# Nanobody substitutions against an ASCH domain-containing protein

The target was an ASCH domain-containing protein from a marine sediment metagenome.

Target sequence: MKTYYKVVKTNLTSCFATGKVGVQYKIGEYVRAPKWLPPNHQVLFVFRRRGAAQDFADSIIATTLHVYECRAKNESCIPYYLSTDRLSCGIILYSDFGEFPLGTVAVKQVKLIRRKG

Starting nanobody, numbered sequentially along the chain: QVQLQESGGGLVQAGGSLRLSCAASGRTSSIYAVGWFRQAPGKEREFVATVSWKSGSTVYADFVKGRFTLSRDNAKNMVYLQMNSLKPEDTAVYYCGALAHKYFSVDPDFWAYWGQGTQVTVSS

In silico complex, binder last:
Amino acid sequence: MKTYYKVVKTNLTSCFATGKVGVQYKIGEYVRAPKWLPPNHQVLFVFRRRGAAQDFADSIIATTLHVYECRAKNESCIPYYLSTDRLSCGIILYSDFGEFPLGTVAVKQVKLIRRKG
Amino acid sequence: QVQLQESGGGLVQAGGSLRLSCAASGRTSSIYAVGWFRQAPGKEREFVATVSWKSGSTVYADFVKGRFTLSRDNAKNMVYLQMNSLKPEDTAVYYCGALAHKYFSVDPDFWAYWGQGTQVTVSS
């Protein structure tokens, strides 16, 4: 049983993969990336550490972001092609050319548990 | 706080060109990127292009297809969007926006500062 941390907007929607590729998260219920995406793009992003999630959320002043404790399934490294195809995926990127926030991993499913920050 | 002022909009025939300008003032040291968005009637504000304030790197939306070129003048805190080969579907209000953090995003919710918008109308 492994605990992760997800940063979401107030309405529990995605802040990493926004727009058409964004996801509505739910407390107590697993969600997946949209099925219309290519299978190799069907991932969600979470943080392993609460501190990293909170640092990311606090760095964004334009909108309110919240940190949730979450459960996740099927963790992997973030595929390199997601960092190089950033606009087509609608992903928020660290640095000019597609590094993800430190401590981010890819997962197949996310269930929000409770707000932590 | 940062202020953004747009200029250069207008009416142009299809196939024509316009150059939009965005002047940034105030605490410009807090800016990480300046970019352009557009909004047609009844549609959501959509990303067009951005330039990093530090590196000068640019990112363009796919629909641009080489027709628009973003540039900046560091000395004047100016950003320019050269729009060529304009089509009627490019008709929109164009907004200059600024990011106040190091994470690039096409989502307007993550852009902290906005100009007033400038109308671009492309007639057939």

All structures and effects described here were predicted by computation, and none was measured.

## Y103->I + F104->A

The predicted affinity of the Y103->I + F104->A variant came out behind the starting design. In CDR3, Y103 had rested against target F56, I60, Y94 and P101, whereas isoleucine reached only F56 and I92. Binder position 104 lost its backbone hydrogen bond with target L93 and met F97 instead. Removing both rings probably cost nonpolar packing, and the starting design remained the template.

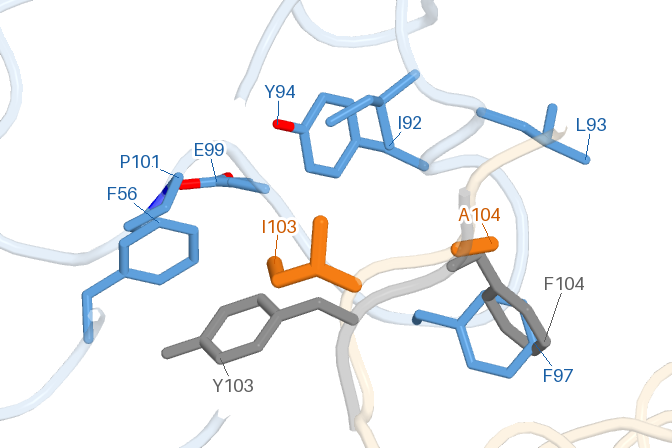
Y103->I + F104->A near target F56, L93 and Y94, with old side chains gray, new ones orange and target residues blue. Dashes in these pictures mark polar contacts in a single prediction; a bond that most other predictions lack is treated as absent in the text.

## S55->T + F110->P

Carrying S55->T + F110->P, the binder was predicted to attach less firmly. CDR2 position 55 lost its hydrogen bond to target D96. In CDR3, F110 had covered target C15, I60, L65 and I92, but proline met only F16, and the binder shifted. Either substitution could have been responsible.

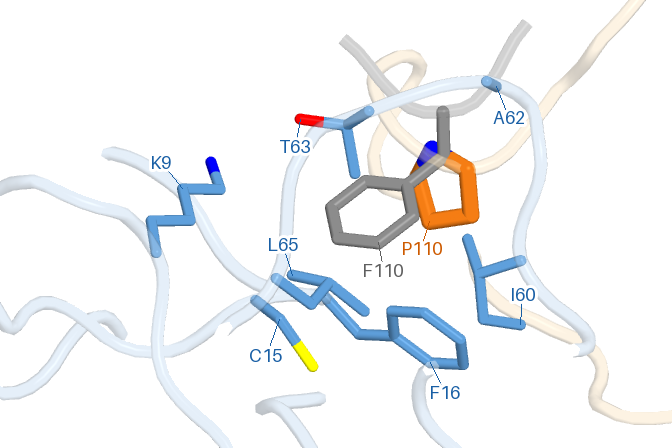
F110->P beside target C15, F16, I60 and L65.

## A112->F

Introducing A112->F was expected to weaken binding. The ring lay against target I61 and A62, just as the CDR3 alanine had, while binder A100 lost touch with I61. The extra bulk found no new partner and may have displaced the loop.

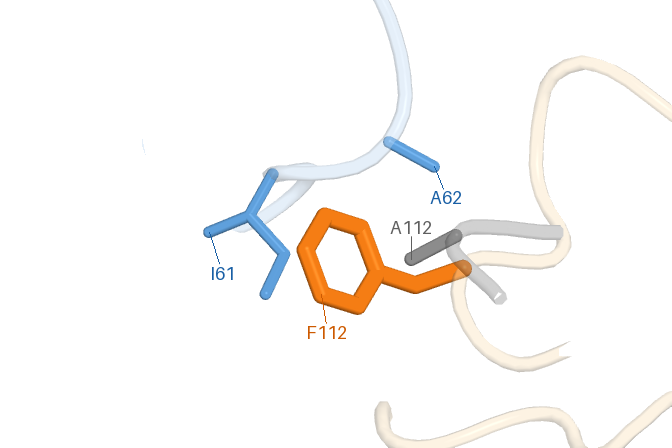
A112->F next to target I61 and A62.

## D107->S

With D107->S, the binder was modelled to bind worse than the template. D107 in CDR3 had formed a salt bridge with target K9 and leaned on T18, whereas serine only grazed C15, F16 and T18. Losing the charge pair was the likely cost, and a new salt bridge between binder K102 and target E99 did not make up for it.

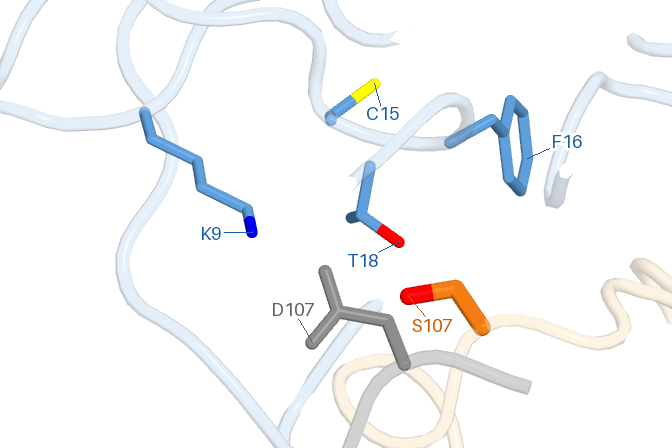
D107->S among target K9, C15, F16 and T18.

## K102->R

The computed affinity of the K102->R variant was about even with the template. The CDR3 lysine had lain against target Y94, while arginine moved to S95 and hydrogen-bonded to it. Either long, basic side chain seemed acceptable, and lysine stayed.

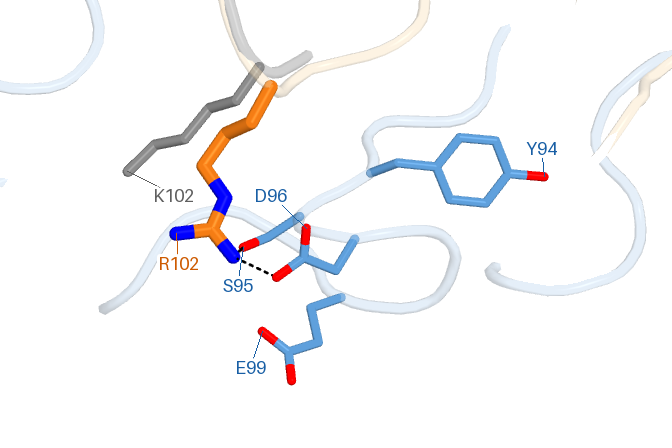
K102->R near target Y94, S95 and E99.

## A100->D + D107->E

A100->D + D107->E was predicted to loosen the binder's hold. A100 in CDR3 had sat against target I61, a poor partner for a charged group, and aspartate hardly reached it. E107 kept the salt bridge with target K9 and added a hydrogen bond to T18, but binder V59 left target L87. The decline could not be pinned on either substitution from this pair.

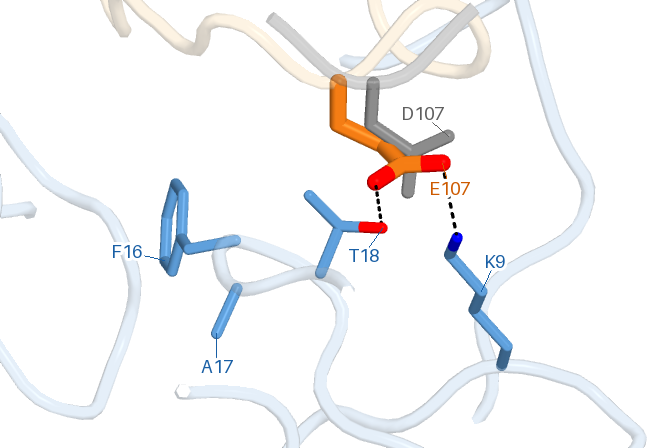
D107->E with target K9, F16 and T18.

## Y103->G + V106->I

With Y103->G + V106->I introduced, predicted binding weakened sharply. No reliable arrangement of the complex emerged, so new contacts could not be read. Glycine removed the ring that had spanned target F56, I60, Y94 and P101, a plausible cause, although enlarging V106 in CDR3 beside target L87 may also have hurt.

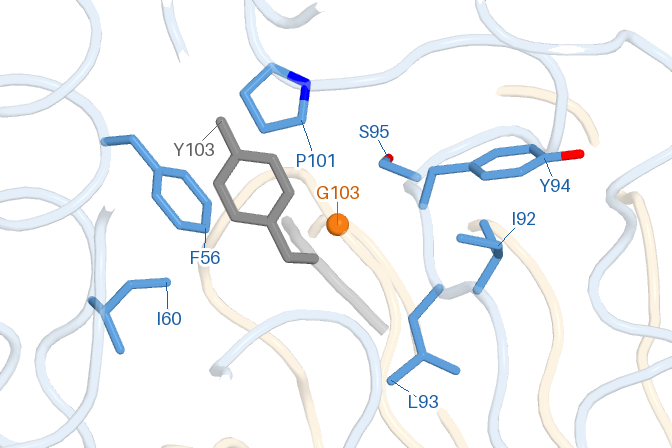
Y103->G with target F56, I60, Y94 and P101.

## D107->E

Carrying D107->E alone, the binder was predicted to bind far worse than the template. Its placement was too uncertain to show what became of the contacts with target K9 and T18. Since glutamate preserves the charge, side-chain length probably mattered here. The contacts did not explain why the drop exceeded that of A100->D + D107->E.

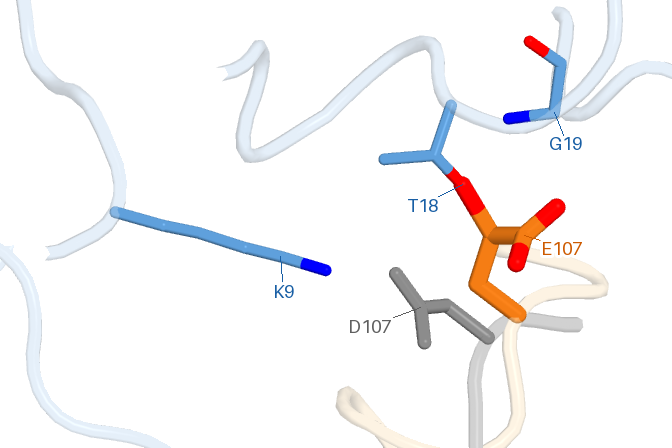
D107->E near target K9, T18 and G19.

## F104->Y + D107->E

The modelled affinity of the F104->Y + D107->E variant fell below the template's. Y104 kept the backbone hydrogen bond with target L93 and also touched S95, while E107 still paired with target K9 and rested on T18. These contacts offered no explanation, though every variant with glutamate at 107 had lost ground.

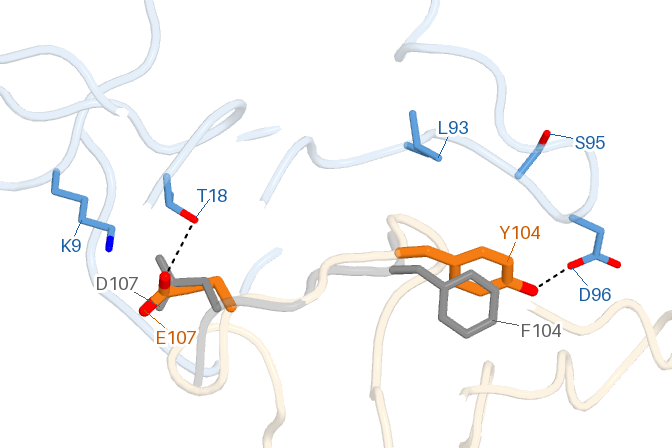
F104->Y + D107->E with target K9, T18, L93 and S95.

## Y103->W + F104->Y

The binder carrying Y103->W + F104->Y was expected to attach about as firmly as the template. Tryptophan kept target F56 and P101, exchanging I60 and Y94 for L93 and F100. Y104 lost the backbone bond to target L93 and settled against Y94. A different large aromatic could apparently serve at 103, but neither substitution was kept.

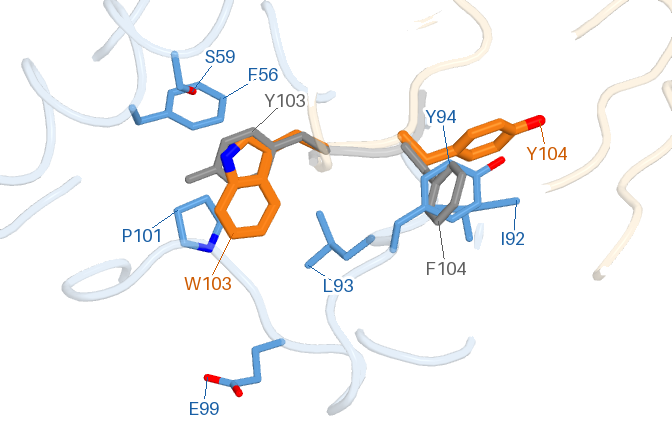
Y103->W + F104->Y among target F56, L93, Y94 and P101.

## F104->Y

Introducing F104->Y alone left predicted binding about the same. The tyrosine lay against target F97 instead of making the backbone bond with L93, and binder V106 gained contact with target S88. This neutral result pointed to glutamate as the liability in F104->Y + D107->E.

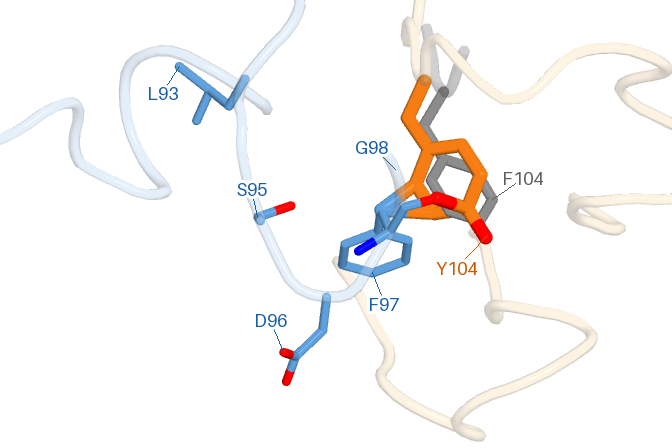
F104->Y near target L93, D96 and F97.

## A100->V

With A100->V, the binder was computed to bind much like the template. Valine touched target I61, as alanine had. A slightly larger nonpolar group seemed to fit without adding anything, and alanine was retained.

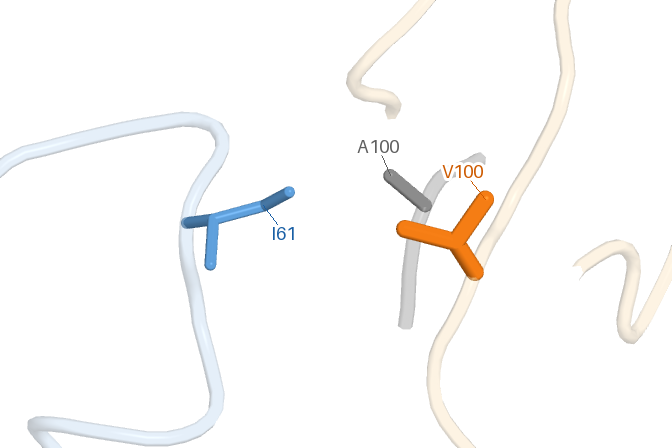
A100->V beside target I61.

## S57->M + F104->R

The predicted affinity of the S57->M + F104->R variant came out ahead, and it became the template. In CDR2, S57 had only brushed target D96 and F97, whereas methionine lay against D96. R104 preserved the backbone bond with target L93, rested on L87 and formed a salt bridge with D96. Binder V59 also gained contact with target S88.

Arginine plausibly suited this spot because its hydrocarbon stem can lie along a leucine while its charged tip reaches an aspartate. Neither substitution was tried alone, however, so the credit belonged to the pair.

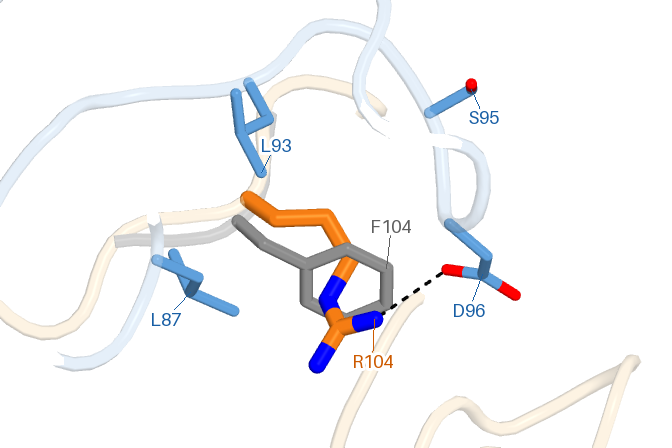
F104->R with target L87, L93 and D96.

## F110->Y

Carrying F110->Y, the binder was predicted to attach far less firmly than the new template. Tyrosine kept the contacts with target C15, I60, L65 and I92, touched K9 and hydrogen-bonded to the backbone of C15. Meanwhile binder Y103 lost target I60, and binder V59 lost target S88. The added hydroxyl may have crowded a largely nonpolar site, though the contacts alone did not account for so large a drop.

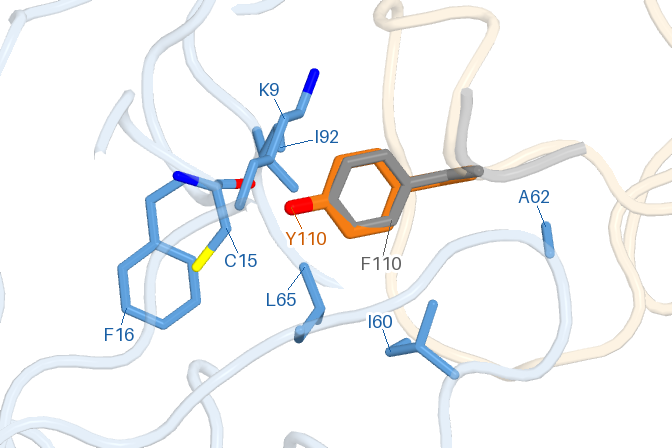
F110->Y among target K9, C15, I60, L65 and I92.

## S52->P

Introducing S52->P was expected to weaken binding. Proline could not supply the CDR2 serine's hydrogen bond to target D96. The binder shifted, its S55 also let go of D96, and its K102 left target Y94. The serine probably helped hold CDR2 in place, although proline's backbone constraint could have contributed too.

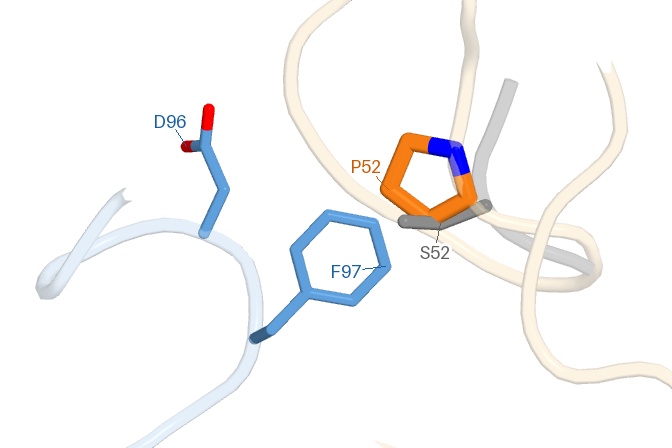
S52->P near target D96 and F97.

## F110->L

With F110->L, the binder was predicted to bind better than the template, and this variant replaced it. Leucine kept target C15 but gave up I60, L65 and I92. Binder Y103 also lost target I60, and binder S105 lost target I92. These losses did not explain the gain. A smaller, flexible, nonpolar side chain may simply have fitted with less strain, consistent with the poor showing of tyrosine.

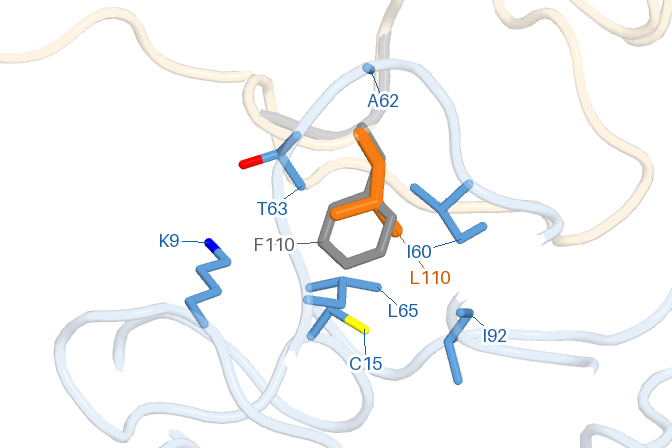
F110->L among target C15, I60, L65 and I92.

## V106->I + D107->P

The computed affinity of the V106->I + D107->P variant fell far behind the template. Position 106 left target L87 and only skimmed I92. Proline lay against target F16 and T18 but could not pair with K9. The binder shifted, and its S52 and M57 both lost target D96. Removing the aspartate and stiffening CDR3 probably contributed, though isoleucine's share remained unknown.

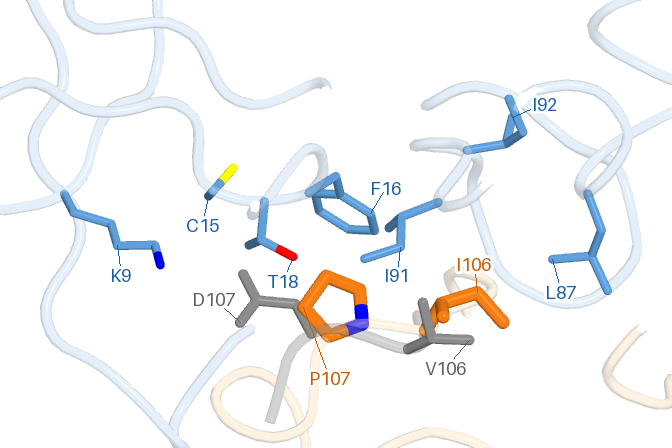
V106->I + D107->P with target K9, F16, T18, L87 and I92.

## The resulting design and the target's preferences

The best design carried S57->M + F104->R + F110->L. It was predicted to bind far better than the starting nanobody, with moderate confidence in the modelled interface.

Final sequence: QVQLQESGGGLVQAGGSLRLSCAASGRTSSIYAVGWFRQAPGKEREFVATVSWKSGMTVYADFVKGRFTLSRDNAKNMVYLQMNSLKPEDTAVYYCGALAHKYRSVDPDLWAYWGQGTQVTVSS

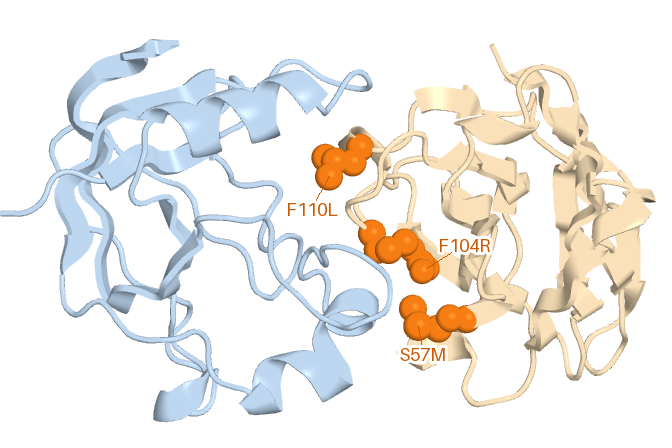
The whole final complex, with the target pale blue, the binder pale orange and side chains that differ from the start as orange spheres.

The predictions favored a binder that engaged a charged target residue with each of two groups of side chains. Target D96 took hydrogen bonds from binder S52 and S55, contact from M57 and a salt bridge from R104, which also bonded to the target backbone at L93. Target K9 paired with binder D107 and D109. Position 107 did best as aspartate, since every variant with serine, glutamate or proline there fell behind.

The nonpolar contacts favored a large aromatic at binder 103, where tyrosine ended up against target F56, I92, Y94 and P101. At 110, beside target C15, leucine was preferred to phenylalanine and especially to tyrosine. Binder V59 and V106 covered target L87, and alanine suited 112 beside target I61. Valine at 100 and arginine at 102 were tolerated without predicted benefit.

The predictions argued against added bulk at 110 or 112 and against proline at 52. Small side chains at 103, isoleucine at 106, threonine at 55, aspartate at 100 and proline at 107 or 110 also looked unfavorable, but were seen only alongside other substitutions. Extra contacts alone were a poor guide, as position 110 gained them with tyrosine yet did best in the predictions with leucine.